A leucine on a strand of RimM, a ribosome maturation factor from a Nitrospirota bacterium, lay in the middle of the site targeted by this 67-residue minibinder. Other nonpolar side chains adjoined it, and charged residues lined the rim.

Target sequence: MRVGNSGIGAPAMLAIGRVVRVHGLRGDVRVRSLSDVPGRFATLTAVTVEEPGGARRPLAVRAARPLGNDYLLSFESIETPEAAARLVGSLLQIAEDQAAPLPDGQYYQHDLVGMAVRTEEGLPVGTLADILPTGANEVFVVRAADGREHLIPATKEVVRRVDVPARLMTIRRIAGLLEGHNADEM

Starting binder: SNYDKHRKLQKNLLKAPPGEFQKRADEIVANIPKMPKDQIGVFGMMLPGDPKYEDVYQQLEKEYEAR

Computed backbone of the complex, before any changes:
């Protein structure tokens, strides 16, 4: 079972790299990695490109190989330096559900326990301790440093980013979600 | 805190073994009038689409809308 935003709408996006310049004459680009996951780029078949203005579109990855401390990427639909130049500055992203294999739900759930959880503003909430099935959604049990537990509905509105390689989950703080959290009461 | 008390009841319901479910459901329904409104809203987000929780969900929705 895929864990994360199972509600309606686009899945959470994980930034994995930034296009830093054009390389060569065939539309290749040099990409600086934003990921420490080994093999992240080696198995890459597609990305979502977010341009500096915020426009997003999918691109199929033809090839990726290491180039010094960066990666050299080619895309199926980008074949000239002029087309590649339009990608410079873009953020390369993958969807959370595209970032992980489609394992059975038990395998995926077990990979998530232990992740650090924080709000979009950076407030630490705790560590993911358990995942409770409720049918259509899951509930994430997050244990704070003081032993307090928070119950997080695993919906797109609340769970904004799940970065399994970085072991980091980002949630939106909504009213009623975290009241009594240690940082709030101090 | 009042939030912590109700959060524990919510977790206990969500983890109930089959023989304990109805007892814990009855307890949480009896406590809905004492839950903060925003906490009712968040708890309701956890339950939609699961027939097991339909009665609890309906009681949460009723209380939320009544306030």
């Amino acid at each position: 079972m895929r864990v994360g935003n199972s509600g309606i709408g686009a899945p959470a996006m994980l930034a994995i790299g930034r296009v830093v310049r054009v390389h060569g004459l065939r539309g290749d680009v040099r990409v600086r990695s934003l990921s420490d996951v080994p093999g992240r780029f080696a198995t890459l078949t597609a990305v979502t490109v977010e341009e500096p203005g915020g426009a997003r579109r999918p691109l199929a990855v033809r090839a990726a190989r290491p180039l010094g401390n960066d990666y050299l990427l080619s895309f199926e639909s980008i074949e000239t330096p002029e087309a590649a130049a339009r990608l410079v500055g873009s953020l390369l992203q993958i969807a959370e559900d595209q970032a992980a294999p489609l394992p059975d739900g038990q395998y995926y759930q077990h990979d998530l326990v232990g992740m650090a959880v924080r709000t979009e503003e950076g407030l630490p909430v705790g560590t993911l301790a358990d995942i409770l099935p409720t049918g259509a959604n899951e509930v994430f049990v997050v244990r704070a440093a003081d032993g307090r537990e928070h119950l997080i509905p695993a919906t797109k509105e609340v769970v904004r980013r799940v970065d399994v390689p970085a072991r980091l989950m980002t949630i939106r703080r909504i009213a009623g979600l975290l009241e009594g959290h240690n940082a709030d009461e101090m | 805190s009042n939030y912590d008390k109700h959060r524990k009841l919510q977790k206990n319901l969500l983890k109930a073994p089959p023989g304990e479910f109805q007892k814990r459901a009855d307890e949480i329904v009896a406590n809905i009038p004492k839950m903060p409104k925003d906490q009712i809203g968040v708890f309701g987000m956890m339950l939609p689409g699961d027939p097991k929780y339909e009665d609890v969900y309906q009681q949460l929705e009723k209380e939320y809308e009544a306030r």

All structures and binding effects described here came from computer models of the complex, with nothing measured. Each candidate was made from, and compared with, the parent sequence, meaning the best design up to that point. Residues numbered above 100 belong to the target, and the rest to the binder.

The central leucine was Leu151. The binder's helix 1 lay across it and the neighboring strand residues, while helix 3 covered Pro153 and the target loop from Ile174 to Leu177.

## Candidate 1

Asp4→Leu + Arg7→His + Lys11→Leu replaced three charged residues on helix 1. Asp4 had formed a salt bridge with the target's Arg148, and Lys11 another with Glu149. Arg7 had rested against His150 and Leu151 and hydrogen-bonded to the Glu179 backbone.

Predicted affinity fell sharply, and the binder could not be placed reliably. Removing so many polar pairings probably left the helix poorly anchored, though no single mutation could be blamed.

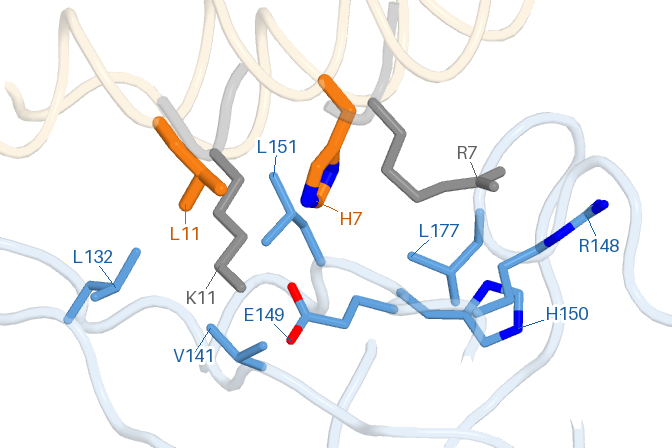
Arg7→His and Lys11→Leu near Arg148, Glu149, His150 and Leu151, with old side chains in gray, new ones in orange and target residues in blue. Throughout, dashed lines are the polar contacts of just the one model drawn; the text goes by what most predictions agree on, which may be fewer bonds.

## Candidate 2

Pro17→Ser changed a binder loop residue that had no consistent contact with the target.

Predicted binding was much weaker, with no dependable placement of the binder. Contacts did not explain this. Proline restricts the backbone, so it may have helped hold the loop after helix 1 in shape.

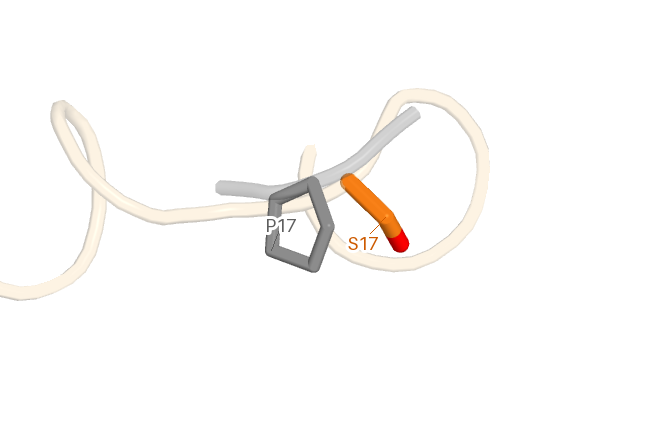
Pro17→Ser, overlaid on the parent's pose, with no target residue near enough to draw.

## Candidate 3

In Tyr3→Lys + Asp4→Glu + Asp38→Glu, the outgoing Tyr3 had leaned on the target's Glu179, and Asp4 had paired with Arg148. Asp38, on helix 3, had touched Ala175 and Gly176 and hydrogen-bonded to the Gly176 backbone.

The predicted effect was strongly negative. Lys3 gained a salt bridge with Glu179, but Glu4 only grazed Arg148 and Glu38 kept only Ala175. The Met46 backbone also lost a hydrogen bond to Thr134. Glutamate preserves aspartate's charge, but its extra carbon may have put both acidic groups out of position.

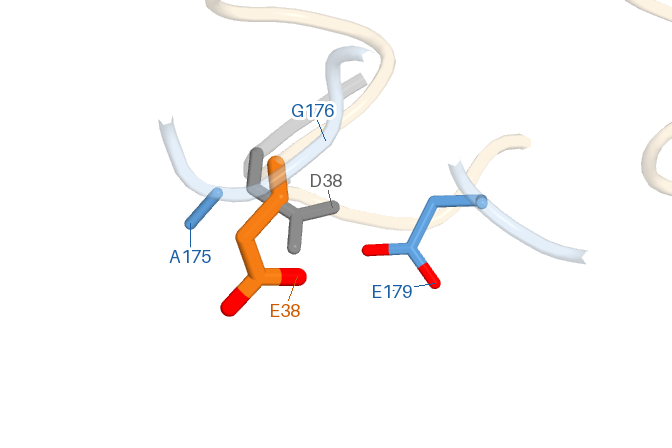
Asp38→Glu beside the target's Ala175, Gly176 and Glu179.

## Candidate 4

Asp4→Tyr + Gln39→Glu altered the partner of Arg148 and a helix 3 residue that had only brushed Gly176.

Predicted affinity dropped steeply, and the modelled binding position was uncertain. Tyrosine could not supply the salt bridge, and Glu39 added negative charge beside Asp38, which was already near the target's Glu179. Either could have contributed.

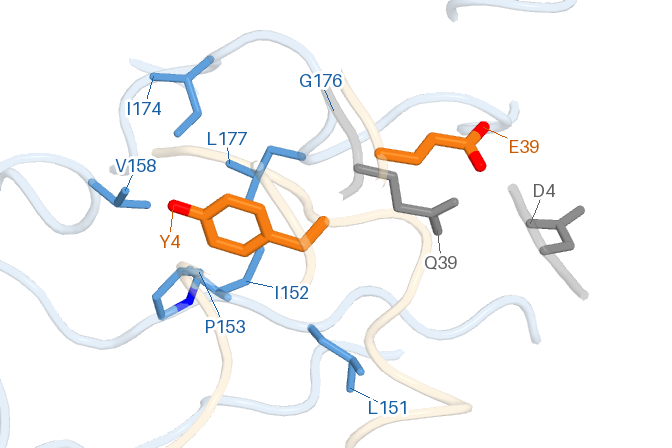
Asp4→Tyr and Gln39→Glu, overlaid on the parent's pose, with target residues including Leu151, Pro153, Ile174 and Gly176.

## Candidate 5

Gln10→Leu + Met46→Ile addressed the nonpolar center from both helices. Gln10 had hardly reached Leu151. Met46 had lain against Val139, Leu151 and Pro153, with its backbone bonded to Thr134.

Predicted binding was stronger, and this became the parent sequence. Leu10 settled against Leu151, while Ile46 let go of that residue and kept the other contacts. Arg7 gained a hydrogen bond to the Leu177 backbone and drew away from the like-charged Arg148. Covering Leu151 with a hydrocarbon in place of an amide plausibly helped, although neither mutation was tested alone.

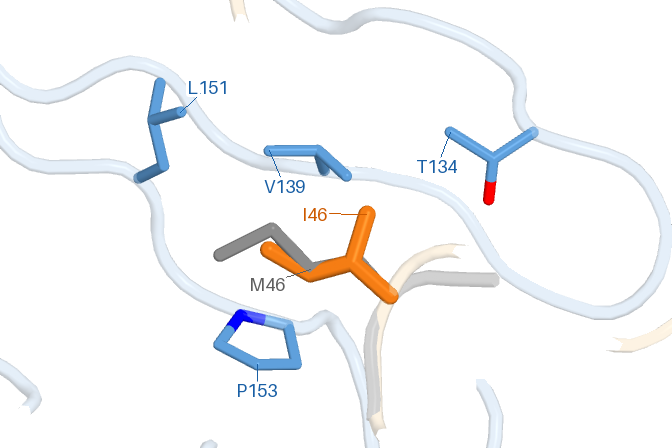
Met46→Ile among the target's Thr134, Val139, Leu151 and Pro153.

## Candidate 6

Tyr3→Arg + Arg7→Asn returned to the start of helix 1. Tyr3 had touched Glu179, while Arg7 had contacted His150 and Leu151 and bonded to the backbones of Leu177 and Glu179.

The pair was expected to reduce affinity. Arg3 still touched Glu179 but formed no salt bridge, and Asn7 bonded only to the Glu149 backbone. The binder moved, and Asp38 lost its bond to Gly176. Asparagine was probably too short to link the target's strand and loop as arginine had.

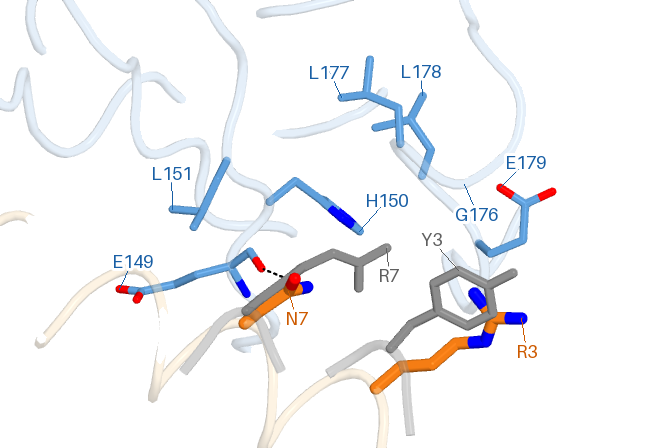
Tyr3→Arg and Arg7→Asn near the target's Glu149, His150, Leu151, Leu177 and Glu179.

## Candidate 7

Ile46→Leu + Asp50→Phe changed the residue over Val139 and Pro153, whose backbone bonded to Thr134, and a loop residue resting on Gly135.

Predicted affinity fell. Leu46 reached Leu151 and Ile152 as well, but the Thr134 bond disappeared and the binder shifted, separating Val42 from Pro153. Phe50 found nothing beyond Gly135. The added contacts may have come at the expense of the surrounding fit.

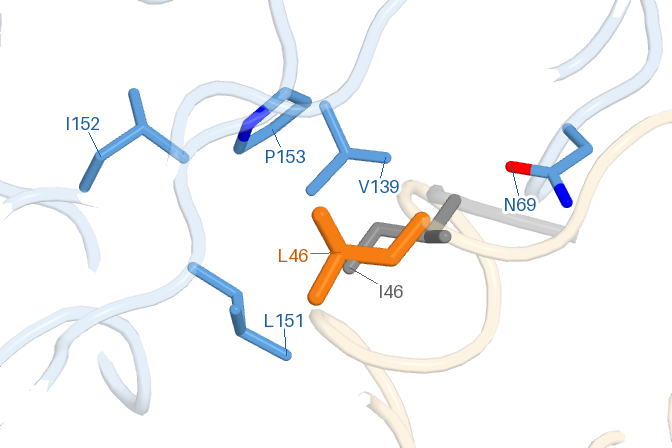
Ile46→Leu near the target's Val139, Leu151, Ile152 and Pro153, with the parent overlaid on the new pose.

## Candidate 8

Pro48→Lys changed a binder loop residue that had skimmed Thr134 and Ala136.

The predicted effect was positive, and the mutation was carried forward. Lys48 itself made only faint contact with Ala136, but Asp50 gained a hydrogen bond to the Gly135 backbone. Removing the proline may have let the loop adjust to the target.

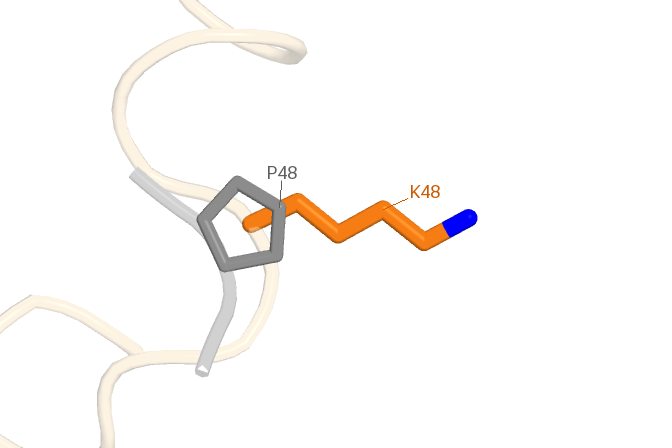
Pro48→Lys, with no target residue close enough to appear.

## Candidate 9

Leu10→Met + Gly44→Leu + Tyr53→Arg involved one residue lying against Leu151 and two with no regular target contact in the parent sequence.

Predicted affinity rose, making this the new parent sequence. Met10 stayed on Leu151, and Ile46 now reached it too. Arg53 lightly touched Pro133 and Thr134, while Leu44 made no consistent contact. Better coverage of Leu151 may have helped, as may a steadier helix 3, since leucine favors helices more than glycine does. Their contributions could not be separated.

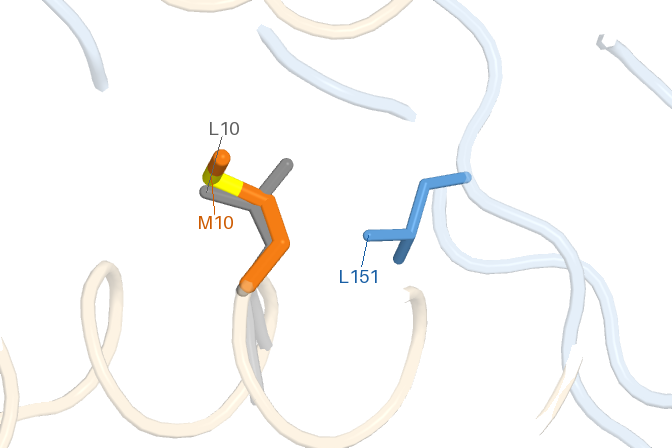
Leu10→Met beside the target's Leu151, with the parent overlaid on the new pose.

## Candidate 10

Asp38→Tyr + Pro51→Gly replaced the residue bonded to the Gly176 backbone and a loop proline at the fringe of Gly135.

Predicted binding was weaker. Tyr38 touched only Ala175, Gly51 had no lasting contact, and Val42 lost Ile174. Although the mutation removed a negative charge near Glu179, the backbone bond probably mattered more. Glycine may also have loosened the loop.

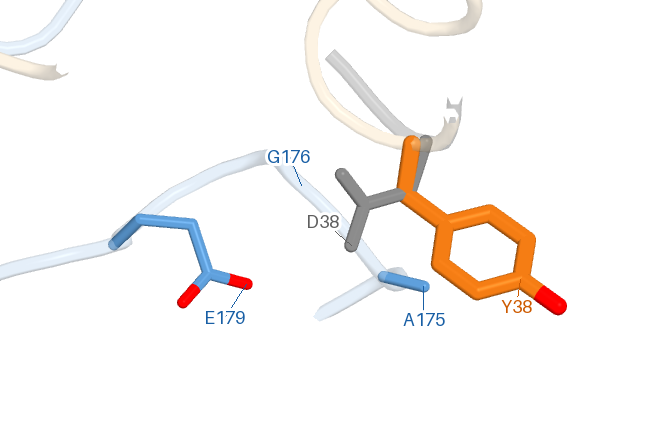
Asp38→Tyr next to the target's Ala175, Gly176 and Glu179.

## Candidate 11

Lys15→Phe + Val42→Ile enlarged two interface residues. Lys15 had formed a salt bridge with Asp130 and lain along Leu132. Val42 had nestled among Pro153, Ile174, Gly176 and Leu177.

The predicted effect was negative. Phe15 kept Leu132 without the salt bridge, Ile42 had the same partners as valine, and Leu14 lost Val139. Lys48 gained a backbone hydrogen bond with Ala136. Extra bulk at either position may have disturbed the packing.

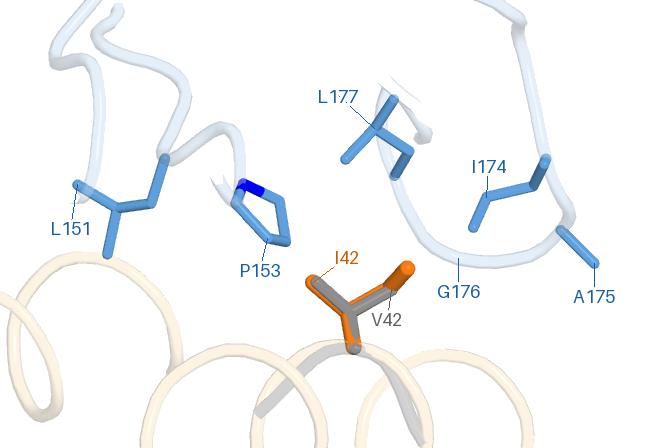
Val42→Ile among the target's Pro153, Ile174, Gly176 and Leu177.

## Candidate 12

Asp38→Phe + Ile46→His + Pro51→Glu replaced the bonding partner of Gly176, the residue covering Val139, Leu151 and Pro153, and the proline near Gly135.

Together they were expected to reduce affinity greatly. His46 retained those neighbors and even bonded to the Leu151 backbone, but Phe38 kept only Ala175, Glu51 made no stable contact, and Val42 lost Pro153 and Ile174. A polar ring in the nonpolar center probably compounded the loss of the aspartate.

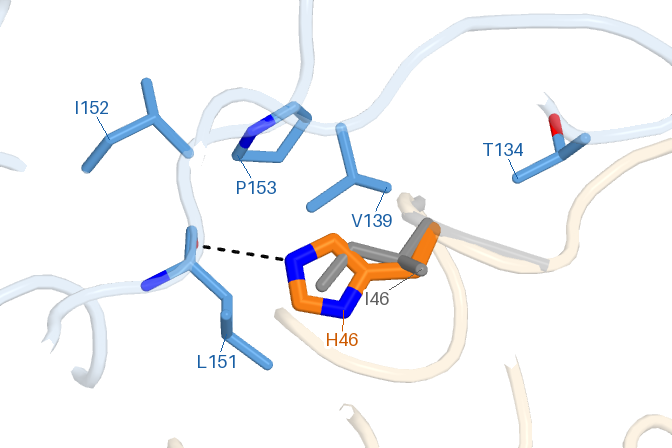
Ile46→His among the target's Thr134, Val139, Leu151, Ile152 and Pro153.

## Candidate 13

Tyr3→Arg + Lys15→Trp changed both ends of helix 1, where Tyr3 had met Glu179 and Lys15 had met Asp130 and Leu132.

Predicted binding was far weaker. Arg3 remained against Glu179 and Trp15 against Leu132, but the Asp130 salt bridge was gone. On helix 3, Asp38 lost its Gly176 bond and Val42 lost Ile174, suggesting that one or both mutations had unsettled the wider interface.

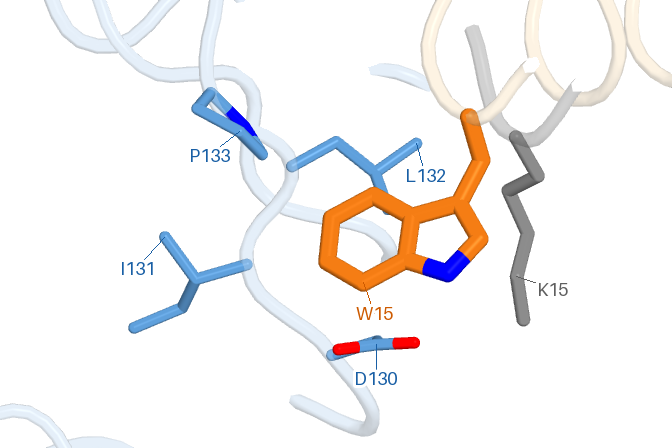
Lys15→Trp beside the target's Asp130, Ile131, Leu132 and Pro133.

## Candidate 14

In Arg7→Leu + Lys48→Gln, the arginine had touched His150 and bonded to the Leu177 and Glu179 backbones. The lysine had only grazed Ala136.

Predicted affinity declined. Leu7 lay against Leu151, and Gln48 brushed Ala136 and Asn137. Tyr3 gained a bond to the Gly176 backbone, while Asp38 lost contact with that residue. Leucine's side chain cannot donate hydrogen bonds, which likely left the target loop less firmly held.

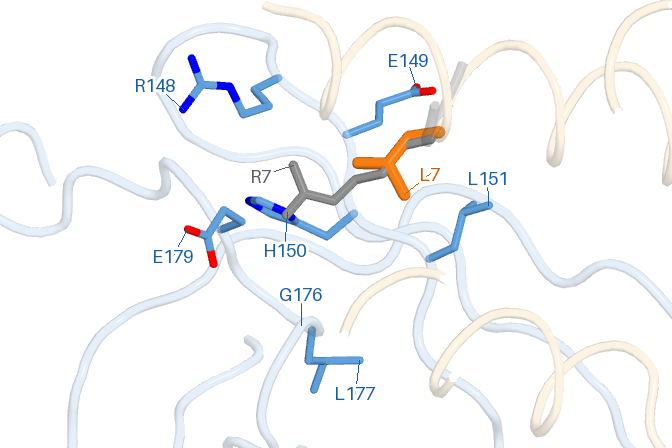
Arg7→Leu near the target's His150, Leu151, Leu177 and Glu179.

## Candidate 15

Lys15→Ile alone replaced the residue that had paired with Asp130 and touched Leu132.

Predicted affinity was essentially unchanged, and the parent sequence was retained. Ile15 kept the Leu132 contact without the salt bridge. That bridge therefore seemed dispensable, so the losses in candidates 11 and 13 more likely arose from aromatic bulk or the accompanying mutations.

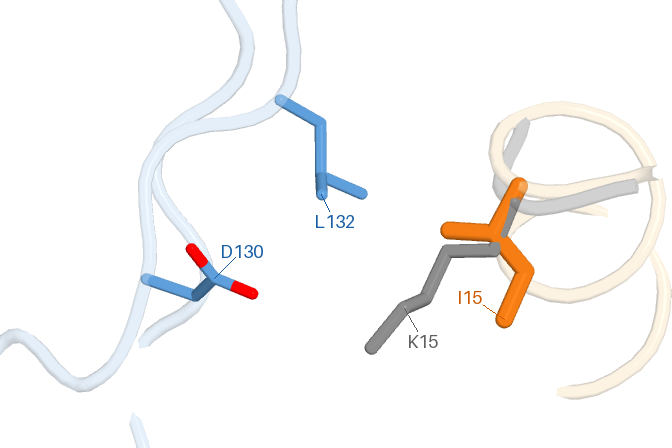
Lys15→Ile beside the target's Asp130 and Leu132.

## Final design

Candidate 9 was the overall best, carrying Gln10→Met + Gly44→Leu + Met46→Ile + Pro48→Lys + Tyr53→Arg relative to the start. Its predicted binding was far stronger than the starting binder's, and its interface was modelled with confidence.

Final sequence: SNYDKHRKLMKNLLKAPPGEFQKRADEIVANIPKMPKDQIGVFLMILKGDPKREDVYQQLEKEYEAR

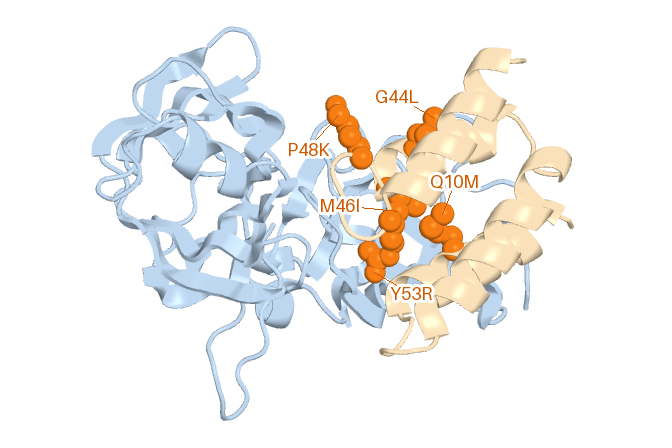
The final complex, with the target in pale blue, the binder in pale orange and side chains that differ from the start as orange spheres.

## What this target wants

The predictions favored nonpolar coverage of the target's center: binder Met10 on Leu151, Leu14 on Leu132 and Val139, Val42 and Met45 on Pro153 and Ile174, and Ile46 across Val139, Leu151 and Pro153. Positions 14 and 45 were never varied.

Around the rim, they favored polar side chains of the right length: Asp4 for Arg148, Lys11 for Glu149, Arg7 for the Leu177 and Glu179 backbones, and Asp38 for the Gly176 backbone. Every candidate that replaced one of these, or Tyr3, had weaker predicted binding, though each also carried other mutations. Position 15 accepted lysine or isoleucine against Leu132.

In the binder's loops, the predictions favored keeping Pro17 and replacing Pro48 with lysine, each supported by a single mutation. On less direct evidence, they argued against aromatic residues at 15 and 38, histidine at 46, and trading the polar anchors for nonpolar side chains.